# Recognition of a DUF385 Domain by a Helical Minibinder

A tryptophan at the end of a strand gives this site its character. Broad, aromatic and mostly nonpolar, it lies near a second tryptophan in a neighbouring loop, and carboxylates close by add negative charge to a greasy surface. The target is a DUF385 domain-containing protein from a Nitrososphaerota archaeon, and the sequence shown may be one domain of it. The binder is a 94-residue helical minibinder.

Target sequence: MINPFQFLHINSTGWKSGKQHQIEIWFVQSNERYYIMSELRKQAHWVQNIIHNPRVSFTVNHTTFTGTARIIDQDKEPEVTAGISKLMSTKYGWNEGLIVELKSY

Starting binder sequence: DLLRRRLEVFERKARRYAGEFDDPELQRALDALIDAIQELAGVDEDSEEYEAAFRELREAFNEYVEKLAEAANLSDAEFIKRYGDLGRAYQRLQ

Modelled complex:
């Protein structure tokens, strides 16, 4: 079931608890990869979890992938940053936050 | 703390949007969401109960959004445009 917000579901491993931490988050797709954003940047629990353990599973349109989450450094990858920010703005009217790339194995 | 303040903002938005309609199923979904918000607000982020309480909030929010979307009868794009700040408030809880 897809709600109108079109959330991606991502599971990370809690860095303190070791338990699965599932969230729902807006996403865009580019170059066979998925991108999500944290408005709270590194203050978000899910971001702290992926910094500690970048291995994730994520579900888009009823398909589940396993892969890695990578924080995009906007200074080192300004073109990726600009492109993803534009896609987010077009899709959701919003593009403020830390960009995280999800790449399936 | 920051989570409690974010929950208050989130709850206020959810109440406001449900109030746009006279829809008993949306009100029932709102009541369940408010219950889940109150339960999460009473749980320490470091406790073993935190993930279960957050899962219940997630499930209640998804039901609320489904009922809100049915009441509003908007396309997905129009829904995101009109109610996107609720989605952002929810994402700030994570």
């Amino acid at each position: 079931m897809i709600n109108p917000f079109q959330f991606l579901h991502i599971n990370s491993t809690g860095w303190k608890s070791g338990k699965q931490h599932q969230i729902e988050i807006w996403f865009v797709q580019s170059n066979e990869r998925y991108y999500i954003m944290s408005e709270l940047r590194k203050q978000a629990h899910w971001v702290q979890n992926i910094i500690h353990n970048p291995r994730v599973s994520f579900t888009v349109n009823h398909t589940t992938f396993t892969g890695t989450a990578r924080i995009i450094d906007q200074d080192k990858e300004p073109e990726v940053t600009a492109g993803i920010s534009k896609l987010m703005s077009t899709k959701y009217g919003w593009n403020e936050g830390l960009i995280v790339e999800l790449k399936s194995y | 703390d920051l989570l409690r303040r974010r929950l208050e903002v989130f709850e206020r938005k959810a109440r406001r949007y449900a109030g746009e309609f006279d829809d008993p199923e949306l009100q029932r979904a709102l009541d369940a969401l408010i219950d889940a918000i109150q339960e999460l607000a009473g749980v320490d982020e470091d406790s073993e109960e935190y993930e279960a309480a957050f899962r219940e909030l997630r499930e209640a929010f998804n039901e609320y959004v489904e009922k809100l979307a049915e009441a509003a009868n908007l396309s997905d794009a129009e829904f995101i445009k009109r109610y996107g700040d609720l989605g952002r408030a929810y994402q700030r809880l994570q």

The two tryptophans are target Trp26 and Trp94. Around them lie three other surfaces: the N-terminal loop with Pro4, Phe5 and Phe7; the polar strand from Lys19 to Ile25; and a region containing Glu39, Leu40 and His45. Binder helices 3 and 4 supply most of the contacts, and the C-terminal tail runs beside the strand.

Structures and outcomes alike are computed: a model's judgement of the interface, not a laboratory assay, decides how each variant is classed. Each is compared with the parent sequence, the best design so far.

## 1. Positions 51 and 88

This variant puts leucine in place of Glu51 and methionine in place of Arg88. In the parent sequence, Glu51 on helix 3 hydrogen-bonds to target His21 and packs against it, while Arg88 on helix 4 lies against Trp26 and Trp94.

Predicted outcome for the pair: a large loss of affinity. The parent sequence is retained. Met88 still covers both tryptophans, but Leu51 only grazes His21. A likely contributor is that leucine's nonpolar side chain cannot replace the lost hydrogen bond, though the two substitutions are not separated.

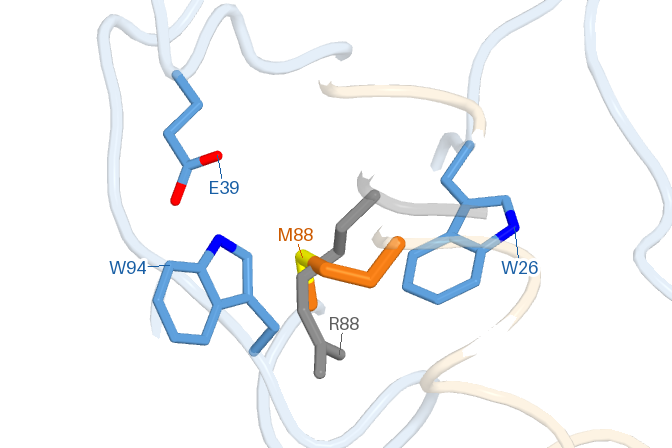
Methionine (orange) in place of Arg88 (gray), with target residues Trp26, Glu39 and Trp94 in blue. Dashes in these pictures mark polar contacts in a single prediction; a bond that most other predictions lack is treated as absent in the text.

## 2. Positions 50 and 79

Here phenylalanine stands in place of Tyr50 and leucine in place of Phe79. Tyr50, on helix 3, packs on target His45. Phe79, on helix 4, packs on Pro4 and Phe5.

Scoring the two substitutions together suggests poorer binding to the target, so neither is kept. Leu79 still meets Pro4 and Phe5, whereas Phe50 has no steady contact with the target. The loss of the tyrosine's polar hydroxyl may weaken the approach to His45, but the smaller, non-aromatic Leu79 could also contribute.

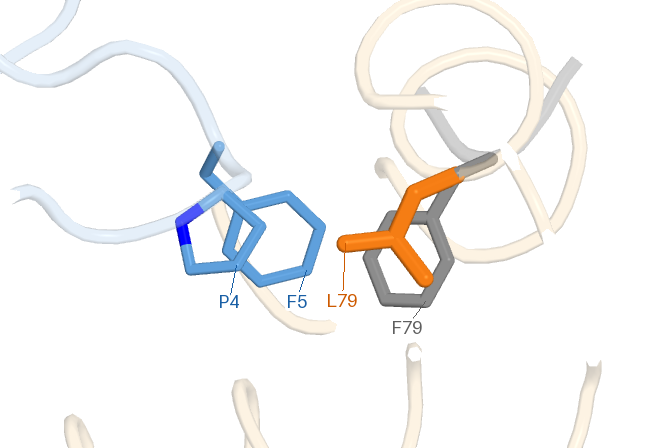
Leucine in place of Phe79, beside target Pro4 and Phe5.

## 3. Positions 45 and 66

Proline replaces Glu45, a loop residue packed on target His45, and valine replaces Glu66, a helix 3 residue that makes only slight contact with Met1.

After these substitutions, the binder is predicted to show rough parity in affinity with the parent sequence, which remains the reference. Pro45 loses most of its contact with His45, while Val66 now packs on Met1 and Asn3. One reading is that new nonpolar contact at the N-terminus offsets what is lost at the loop.

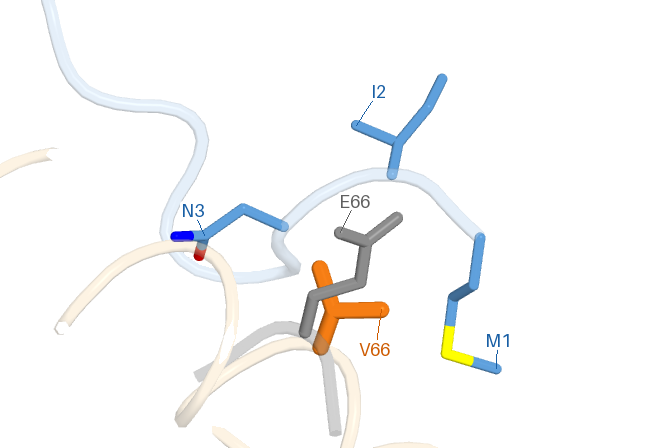
Valine in place of Glu66, near target Met1, Ile2 and Asn3.

## 4. Positions 48 and 69

Leucine is placed at Glu48, a loop residue that lightly touches target Lys19. Arginine is placed at Ala69, which packs on Pro4 from helix 3.

Predicted binding after this pair of substitutions is weaker, and the parent sequence stands. Arg69 still packs on Pro4, but Leu48 has no steady contact, and nearby Val65 and Gln91 lose contacts with Asn3 and Phe7. Removing a negative charge near Lys19 is a plausible cost, although the contacts do not show which substitution matters more.

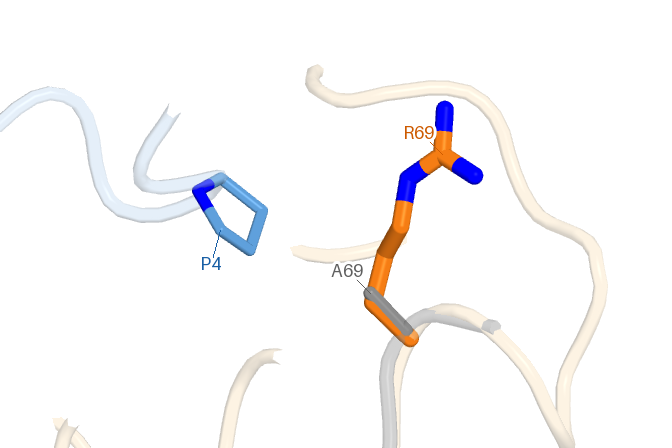
Arginine in place of Ala69, against target Pro4.

## 5. Positions 61 and 94

This variant carries tryptophan in place of Phe61 and phenylalanine in place of Gln94. Phe61, on helix 3, packs on target Phe5 and Phe7. Gln94, the last residue, packs on Ile23; its side chain hydrogen-bonds to the backbone of Glu24, and its own backbone pairs with those of His45 and Trp46.

With both in place, the binder plausibly binds the target much worse, per the model, and the parent sequence is unchanged. Trp61 keeps both phenylalanine contacts. Phe94 keeps only Ile23, losing every hydrogen bond at the tail. That loss is the clearest candidate explanation, though Trp61 is not cleared by this test.

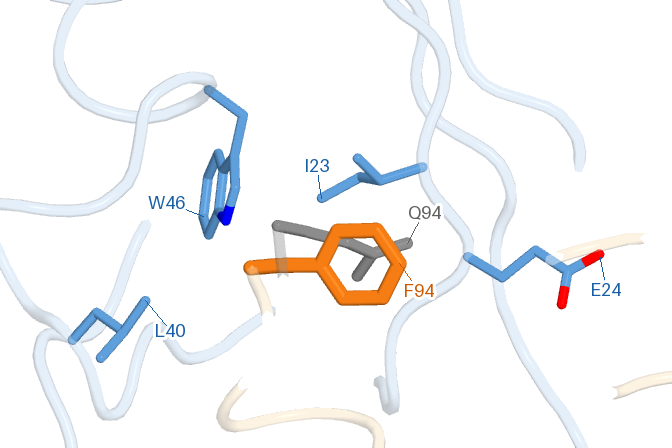
Phenylalanine in place of Gln94, with target Ile23, Glu24, Leu40 and Trp46.

## 6. Positions 45, 46, 83 and 94

Four substitutions arrive together: leucine in place of Glu45, serine in place of Asp46, proline in place of Tyr83 and tryptophan in place of Gln94. Glu45 packs on target His45, Asp46 forms a salt bridge with Lys16, and Tyr83 on helix 4 lightly touches Phe5. Gln94 holds the tail contacts described above.

With all four tried at once, binding to the target drops sharply, per the model, and none is carried forward. The predicted placement is too uncertain for its contacts to be read, so the cause cannot be assigned.

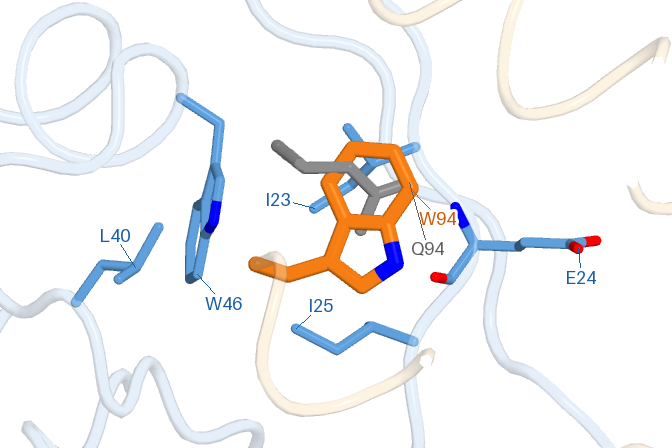
Tryptophan in place of Gln94, with target Ile23, Glu24, Ile25, Leu40 and Trp46.

## 7. Positions 91 and 94

Histidine takes the place of Gln91 and phenylalanine the place of Gln94. Gln91, on helix 4, packs on target Phe7, Ile25 and Trp26, and its side chain hydrogen-bonds to the backbone of Trp26. Gln94 again anchors the tail.

Predicted outcome for the pair: a loss of affinity, leaving the parent sequence in place. His91 keeps the hydrogen bond and adds Trp94, but gives up Phe7. Phe94 packs on Ile23 and Ile25, and its backbone still bonds to Trp46. The loss of glutamine's polar bond to Glu24 may again count against phenylalanine.

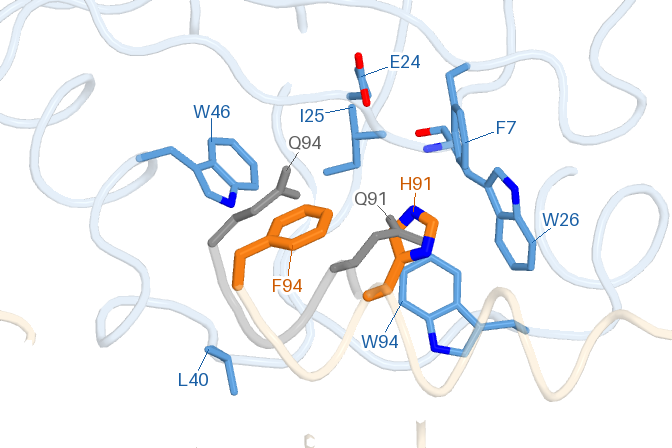
Histidine in place of Gln91 and phenylalanine in place of Gln94, around target Phe7, Glu24, Ile25, Trp26, Leu40, Trp46 and Trp94.

## 8. Positions 54, 79, 90 and 94

The substitutions are asparagine in place of Phe54, arginine in place of Phe79, leucine in place of Tyr90 and valine in place of Gln94. Phe54 lightly touches target Gln22. Phe79 packs on Pro4 and Phe5; Tyr90 packs on Phe7 and hydrogen-bonds to Glu24; Gln94 holds the tail.

Scoring this set suggests far poorer binding to the target, and the parent sequence stays. No reliable placement emerges, so the contacts cannot explain the loss or divide it among four changes.

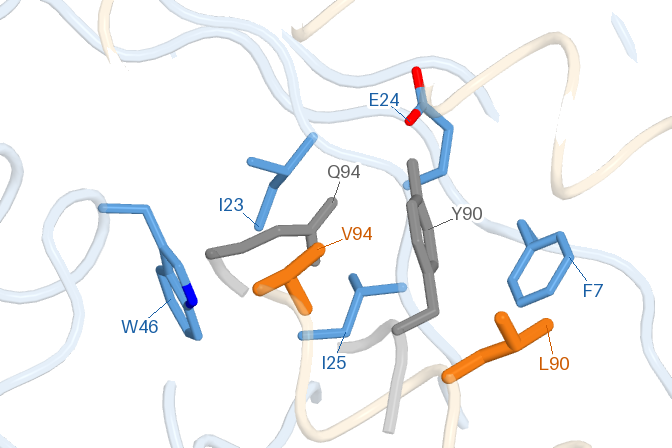
Leucine in place of Tyr90 and valine in place of Gln94, near target Phe7, Ile23, Glu24, Ile25 and Trp46.

## 9. Positions 58 and 88

Alanine replaces Arg58 and lysine replaces Arg88. Arg58, on helix 3, packs on target Gln22 and Glu24 and hydrogen-bonds to both the side chain and backbone of Gln22. Arg88 packs on Trp26 and Trp94.

After these substitutions, the binder is predicted to show a loss in affinity relative to the parent sequence, which is retained. Lys88 keeps both tryptophans and gains a hydrogen bond to the backbone of Gly93. Ala58 barely reaches Glu24. The short, nonpolar alanine probably costs the polar contacts with the strand.

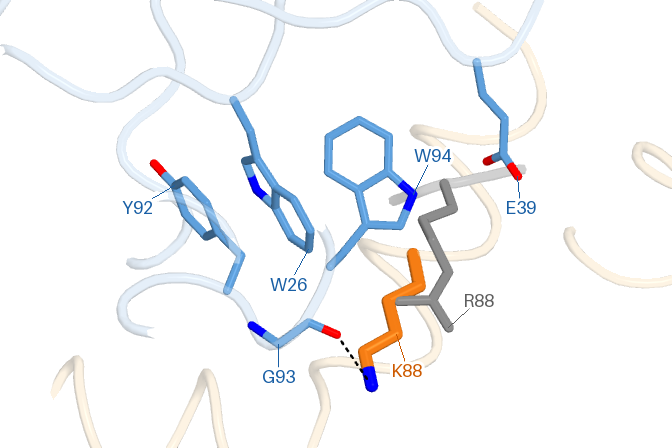
Lysine in place of Arg88, with target Trp26, Glu39, Tyr92, Gly93 and Trp94.

## 10. Positions 48 and 84

Aspartate stands in place of Glu48, which lightly touches target Lys19, and leucine in place of Gly84, a helix 4 residue that just reaches Phe5 and Trp26.

Predicted binding after this pair of substitutions is stronger. Both are carried forward, making this the new parent sequence. Asp48 forms a salt bridge with Lys19, and its backbone also hydrogen-bonds there. Leu84 packs on Trp26 and Trp94. Opposite charges at one position and added nonpolar surface at the other both suit their surroundings; their shares remain unresolved.

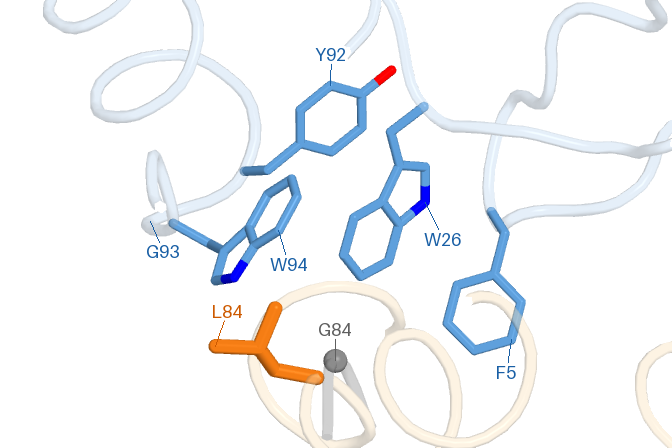
Leucine in place of Gly84, beside target Phe5, Trp26, Tyr92, Gly93 and Trp94.

## 11. Positions 51, 58, 65 and 80

This variant has serine in place of Glu51, threonine in place of Arg58, threonine in place of Val65 and glutamate in place of Ile80. Glu51 contacts target His21, and Arg58 contacts Gln22 and Glu24. Val65 packs on Pro4 and Phe5, while Ile80 packs on Phe5, Gln6 and Tyr92.

With the four in place, the binder plausibly binds the target much worse, per the model, and none is kept. Ser51 retains a hydrogen bond to His21, Thr65 gains one to Asn3, and Glu80 gains one to Trp26. Thr58, however, loses its bonds to Gln22. Smaller reach at position 58 and a charge among aromatics at position 80 are both plausible burdens.

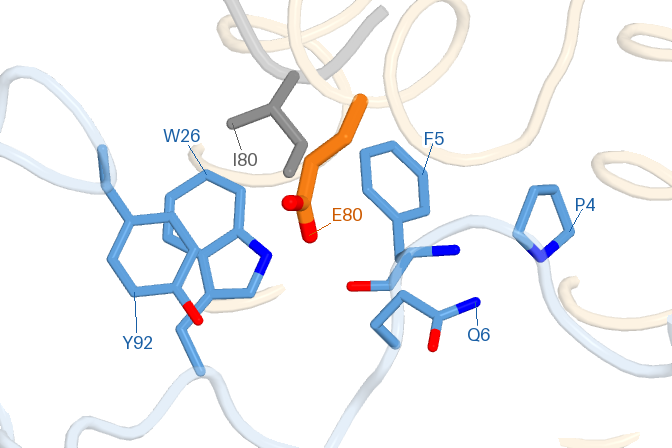
Glutamate in place of Ile80, with target Pro4, Phe5, Gln6, Trp26 and Tyr92.

## 12. Positions 50 and 86

Asparagine replaces Tyr50, which now both hydrogen-bonds to and packs on target His45. Phenylalanine replaces Leu86, a helix 4 residue without steady target contact.

With this pair tried, binding to the target drops sharply, per the model, so the parent sequence stands. Asn50 has no steady contact, and neighbouring Glu45 also loses His45. Losing the tyrosine's aromatic surface is a reasonable partial explanation; Phe86 still touches nothing steadily, and its effect is unknown.

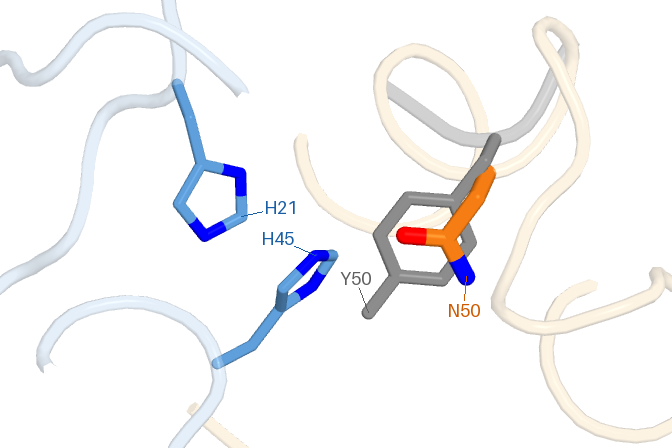
Asparagine in place of Tyr50, near target His21 and His45.

## 13. Positions 6 and 65

Alanine takes the place of Arg6, the helix 1 residue that packs on target Leu40 and hydrogen-bonds to Gln43. Glutamine takes the place of Val65, which packs on Pro4 and Phe5.

Predicted outcome for the pair: a loss of affinity, with no change to the parent sequence. Gln65 keeps its packing and adds a hydrogen bond to the backbone of Phe5, yet Ala6 has no steady contact. The small alanine's lost reach is the likelier cost, though the pair was not split.

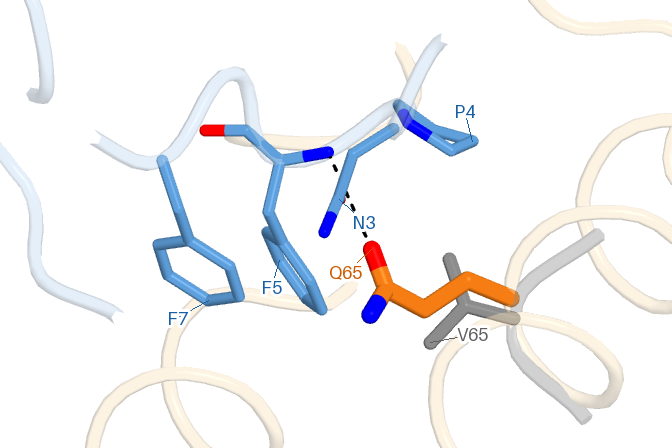
Glutamine in place of Val65, with target Asn3, Pro4, Phe5 and Phe7.

## 14. Positions 48 and 88

Phenylalanine stands in place of Asp48, which is bound to target Lys19 by a salt bridge and a backbone hydrogen bond. Lysine stands in place of Arg88, which packs on Trp26 and Trp94 and forms a salt bridge with Glu39.

Scoring the two together suggests far poorer binding to the target, and neither is kept. Phe48 barely touches Lys19. Lys88 keeps the tryptophans but not the salt bridge. Lost charge pairing at both sites is consistent with the size of the drop.

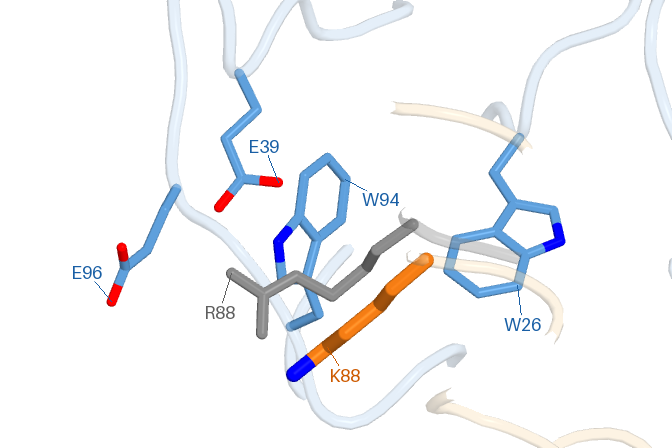
Lysine in place of Arg88, with target Trp26, Glu39, Trp94 and Glu96.

## 15. Positions 62 and 87

Leucine replaces Asn62, a helix 3 residue hydrogen-bonded to target Asn3 and Glu24. Arginine replaces Gly87, which lightly touches Phe5 and Trp26 from helix 4.

After these substitutions, the binder is predicted to show a loss in affinity relative to the parent sequence, which stays in place. Arg87 packs on Phe7, Glu24 and Trp26 and forms a salt bridge with Glu24, but Leu62 loses both hydrogen bonds. Nonpolar leucine is poorly matched to those polar partners, and Arg58 and Phe61 lose contacts too.

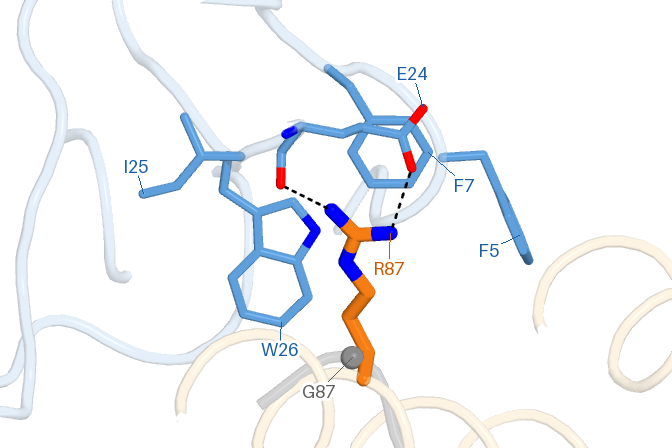
Arginine in place of Gly87, among target Phe5, Phe7, Glu24, Ile25 and Trp26.

## 16. Positions 62, 69, 87 and 91

Histidine is placed at Asn62, methionine at Ala69, methionine at Gly87 and leucine at Gln91. Asn62 hydrogen-bonds to target Asn3 and Glu24, Ala69 packs on Pro4, and Gly87 makes only light contact. Gln91 packs on Phe7, Ile25 and Trp26 and hydrogen-bonds to the backbone of Trp26.

Predicted binding after these four substitutions is stronger, and together they form the new parent sequence. His62 keeps a hydrogen bond to Glu24, and Met69 stays on Pro4. Met87 packs on Phe5, Phe7 and Trp26, while Leu91 keeps Ile25 and Trp26 but gives up the hydrogen bond. Greater nonpolar coverage of the aromatics probably helps, but no single change can take the credit.

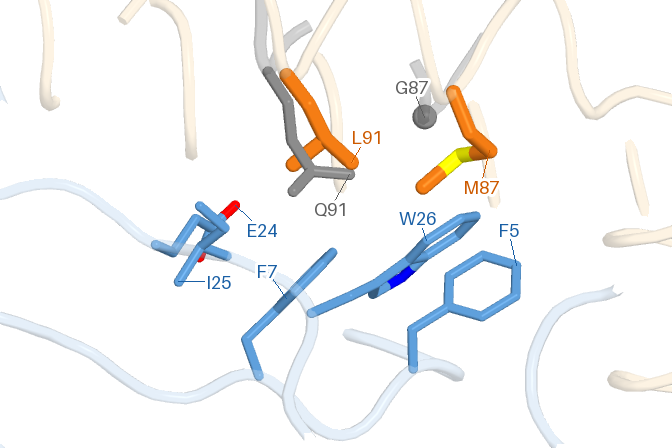
Methionine in place of Gly87 and leucine in place of Gln91, over target Phe5, Phe7, Glu24, Ile25 and Trp26.

## 17. Positions 63 and 76

Valine replaces Glu63, a helix 3 residue with no steady target contact, and glutamate replaces Asp76, which packs on target Pro4 from helix 4.

With both in place, the binder plausibly binds the target better, per the model, and the pair enters the parent sequence. Glu76 packs on Phe5 and hydrogen-bonds to its backbone; Val63 still makes no steady contact. The longer acidic side chain may explain the new reach, while any contribution from Val63 is not visible in the contacts.

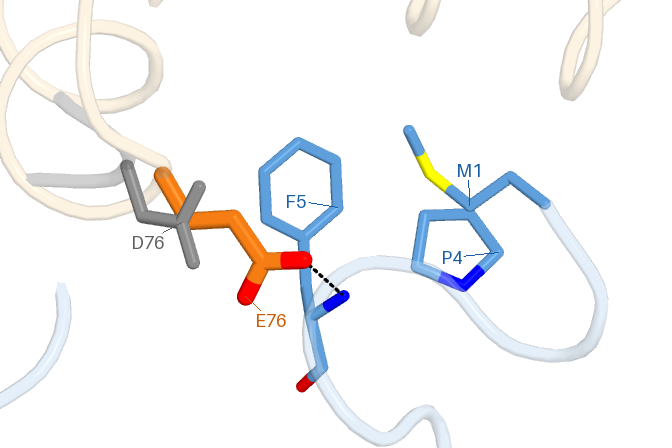
Glutamate in place of Asp76, with target Met1, Pro4 and Phe5.

## 18. Positions 92 and 94

Lysine stands in place of Arg92, which forms a salt bridge with target Glu39 and packs on Leu40. Glutamate stands in place of Gln94, with its packing on Ile23 and its hydrogen bonds along the tail.

With this pair tried, binding to the target holds roughly steady, per the model, and the parent sequence is retained. Lys92 preserves the salt bridge and the packing, as its positive charge would allow. Glu94 keeps Ile23 and the backbone pairing with His45, but loses the bonds to Glu24 and Trp46.

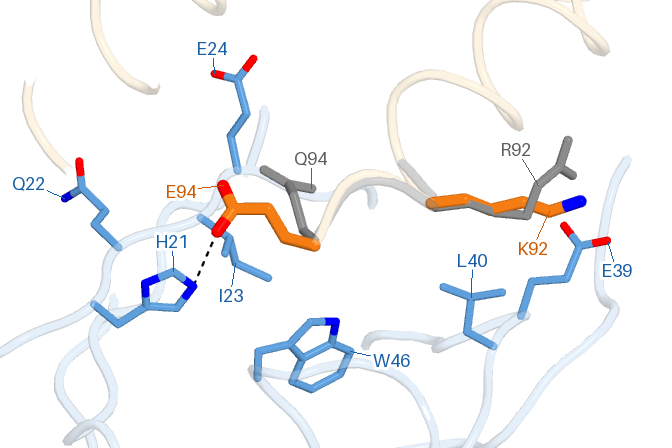
Lysine in place of Arg92 and glutamate in place of Gln94, with target His21, Gln22, Ile23, Glu24, Glu39, Leu40 and Trp46.

## The final design and its lessons

The overall best is the parent sequence formed at positions 63 and 76, predicted to bind far better than the starting design.

Final binder sequence: DLLRRRLEVFERKARRYAGEFDDPELQRALDALIDAIQELAGVDEDSDEYEAAFRELREAFHVYVEKLMEAANLSEAEFIKRYLDLMRAYLRLQ

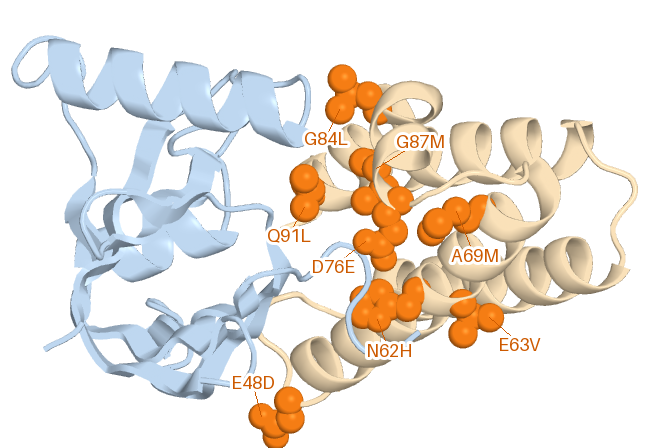
The whole final complex, target pale blue and binder pale orange, with side chains that differ from the start shown as orange spheres.

The predictions favor a binder that covers the target's aromatic surface with nonpolar side chains while answering its charged and polar edges. On helix 4, Leu84, Met87 and Leu91 pack on Trp26, with Ile80 and Phe79 reaching Phe5. Each gain there came in company, so the pattern is better supported than any one residue. Glutamate at position 80 and arginine or leucine at position 79 appear only in losing sets.

Around that core, polarity needs to match. Position 48 favors aspartate facing Lys19; leucine and phenylalanine there accompany losses. Position 62 favors a side chain that can hydrogen-bond to Glu24, as histidine does and leucine cannot. Glu51 serves His21, Arg58 serves Gln22, and Arg6 serves Leu40 and Gln43; shorter or nonpolar replacements appear only in weaker variants. Arg88 is best left alone, since methionine and lysine both coincide with losses, whereas lysine seems tolerable at position 92, where the salt bridge with Glu39 survives.

At the tail, phenylalanine, tryptophan and valine in place of Gln94 all accompany losses, while glutamate comes out about even. A polar residue that preserves some backbone pairing is the safer choice. Tyr50 also merits keeping, as both replacements lose His45. Above all, a new contact is no guarantee: Arg87 gains a salt bridge in a variant still predicted to bind less well.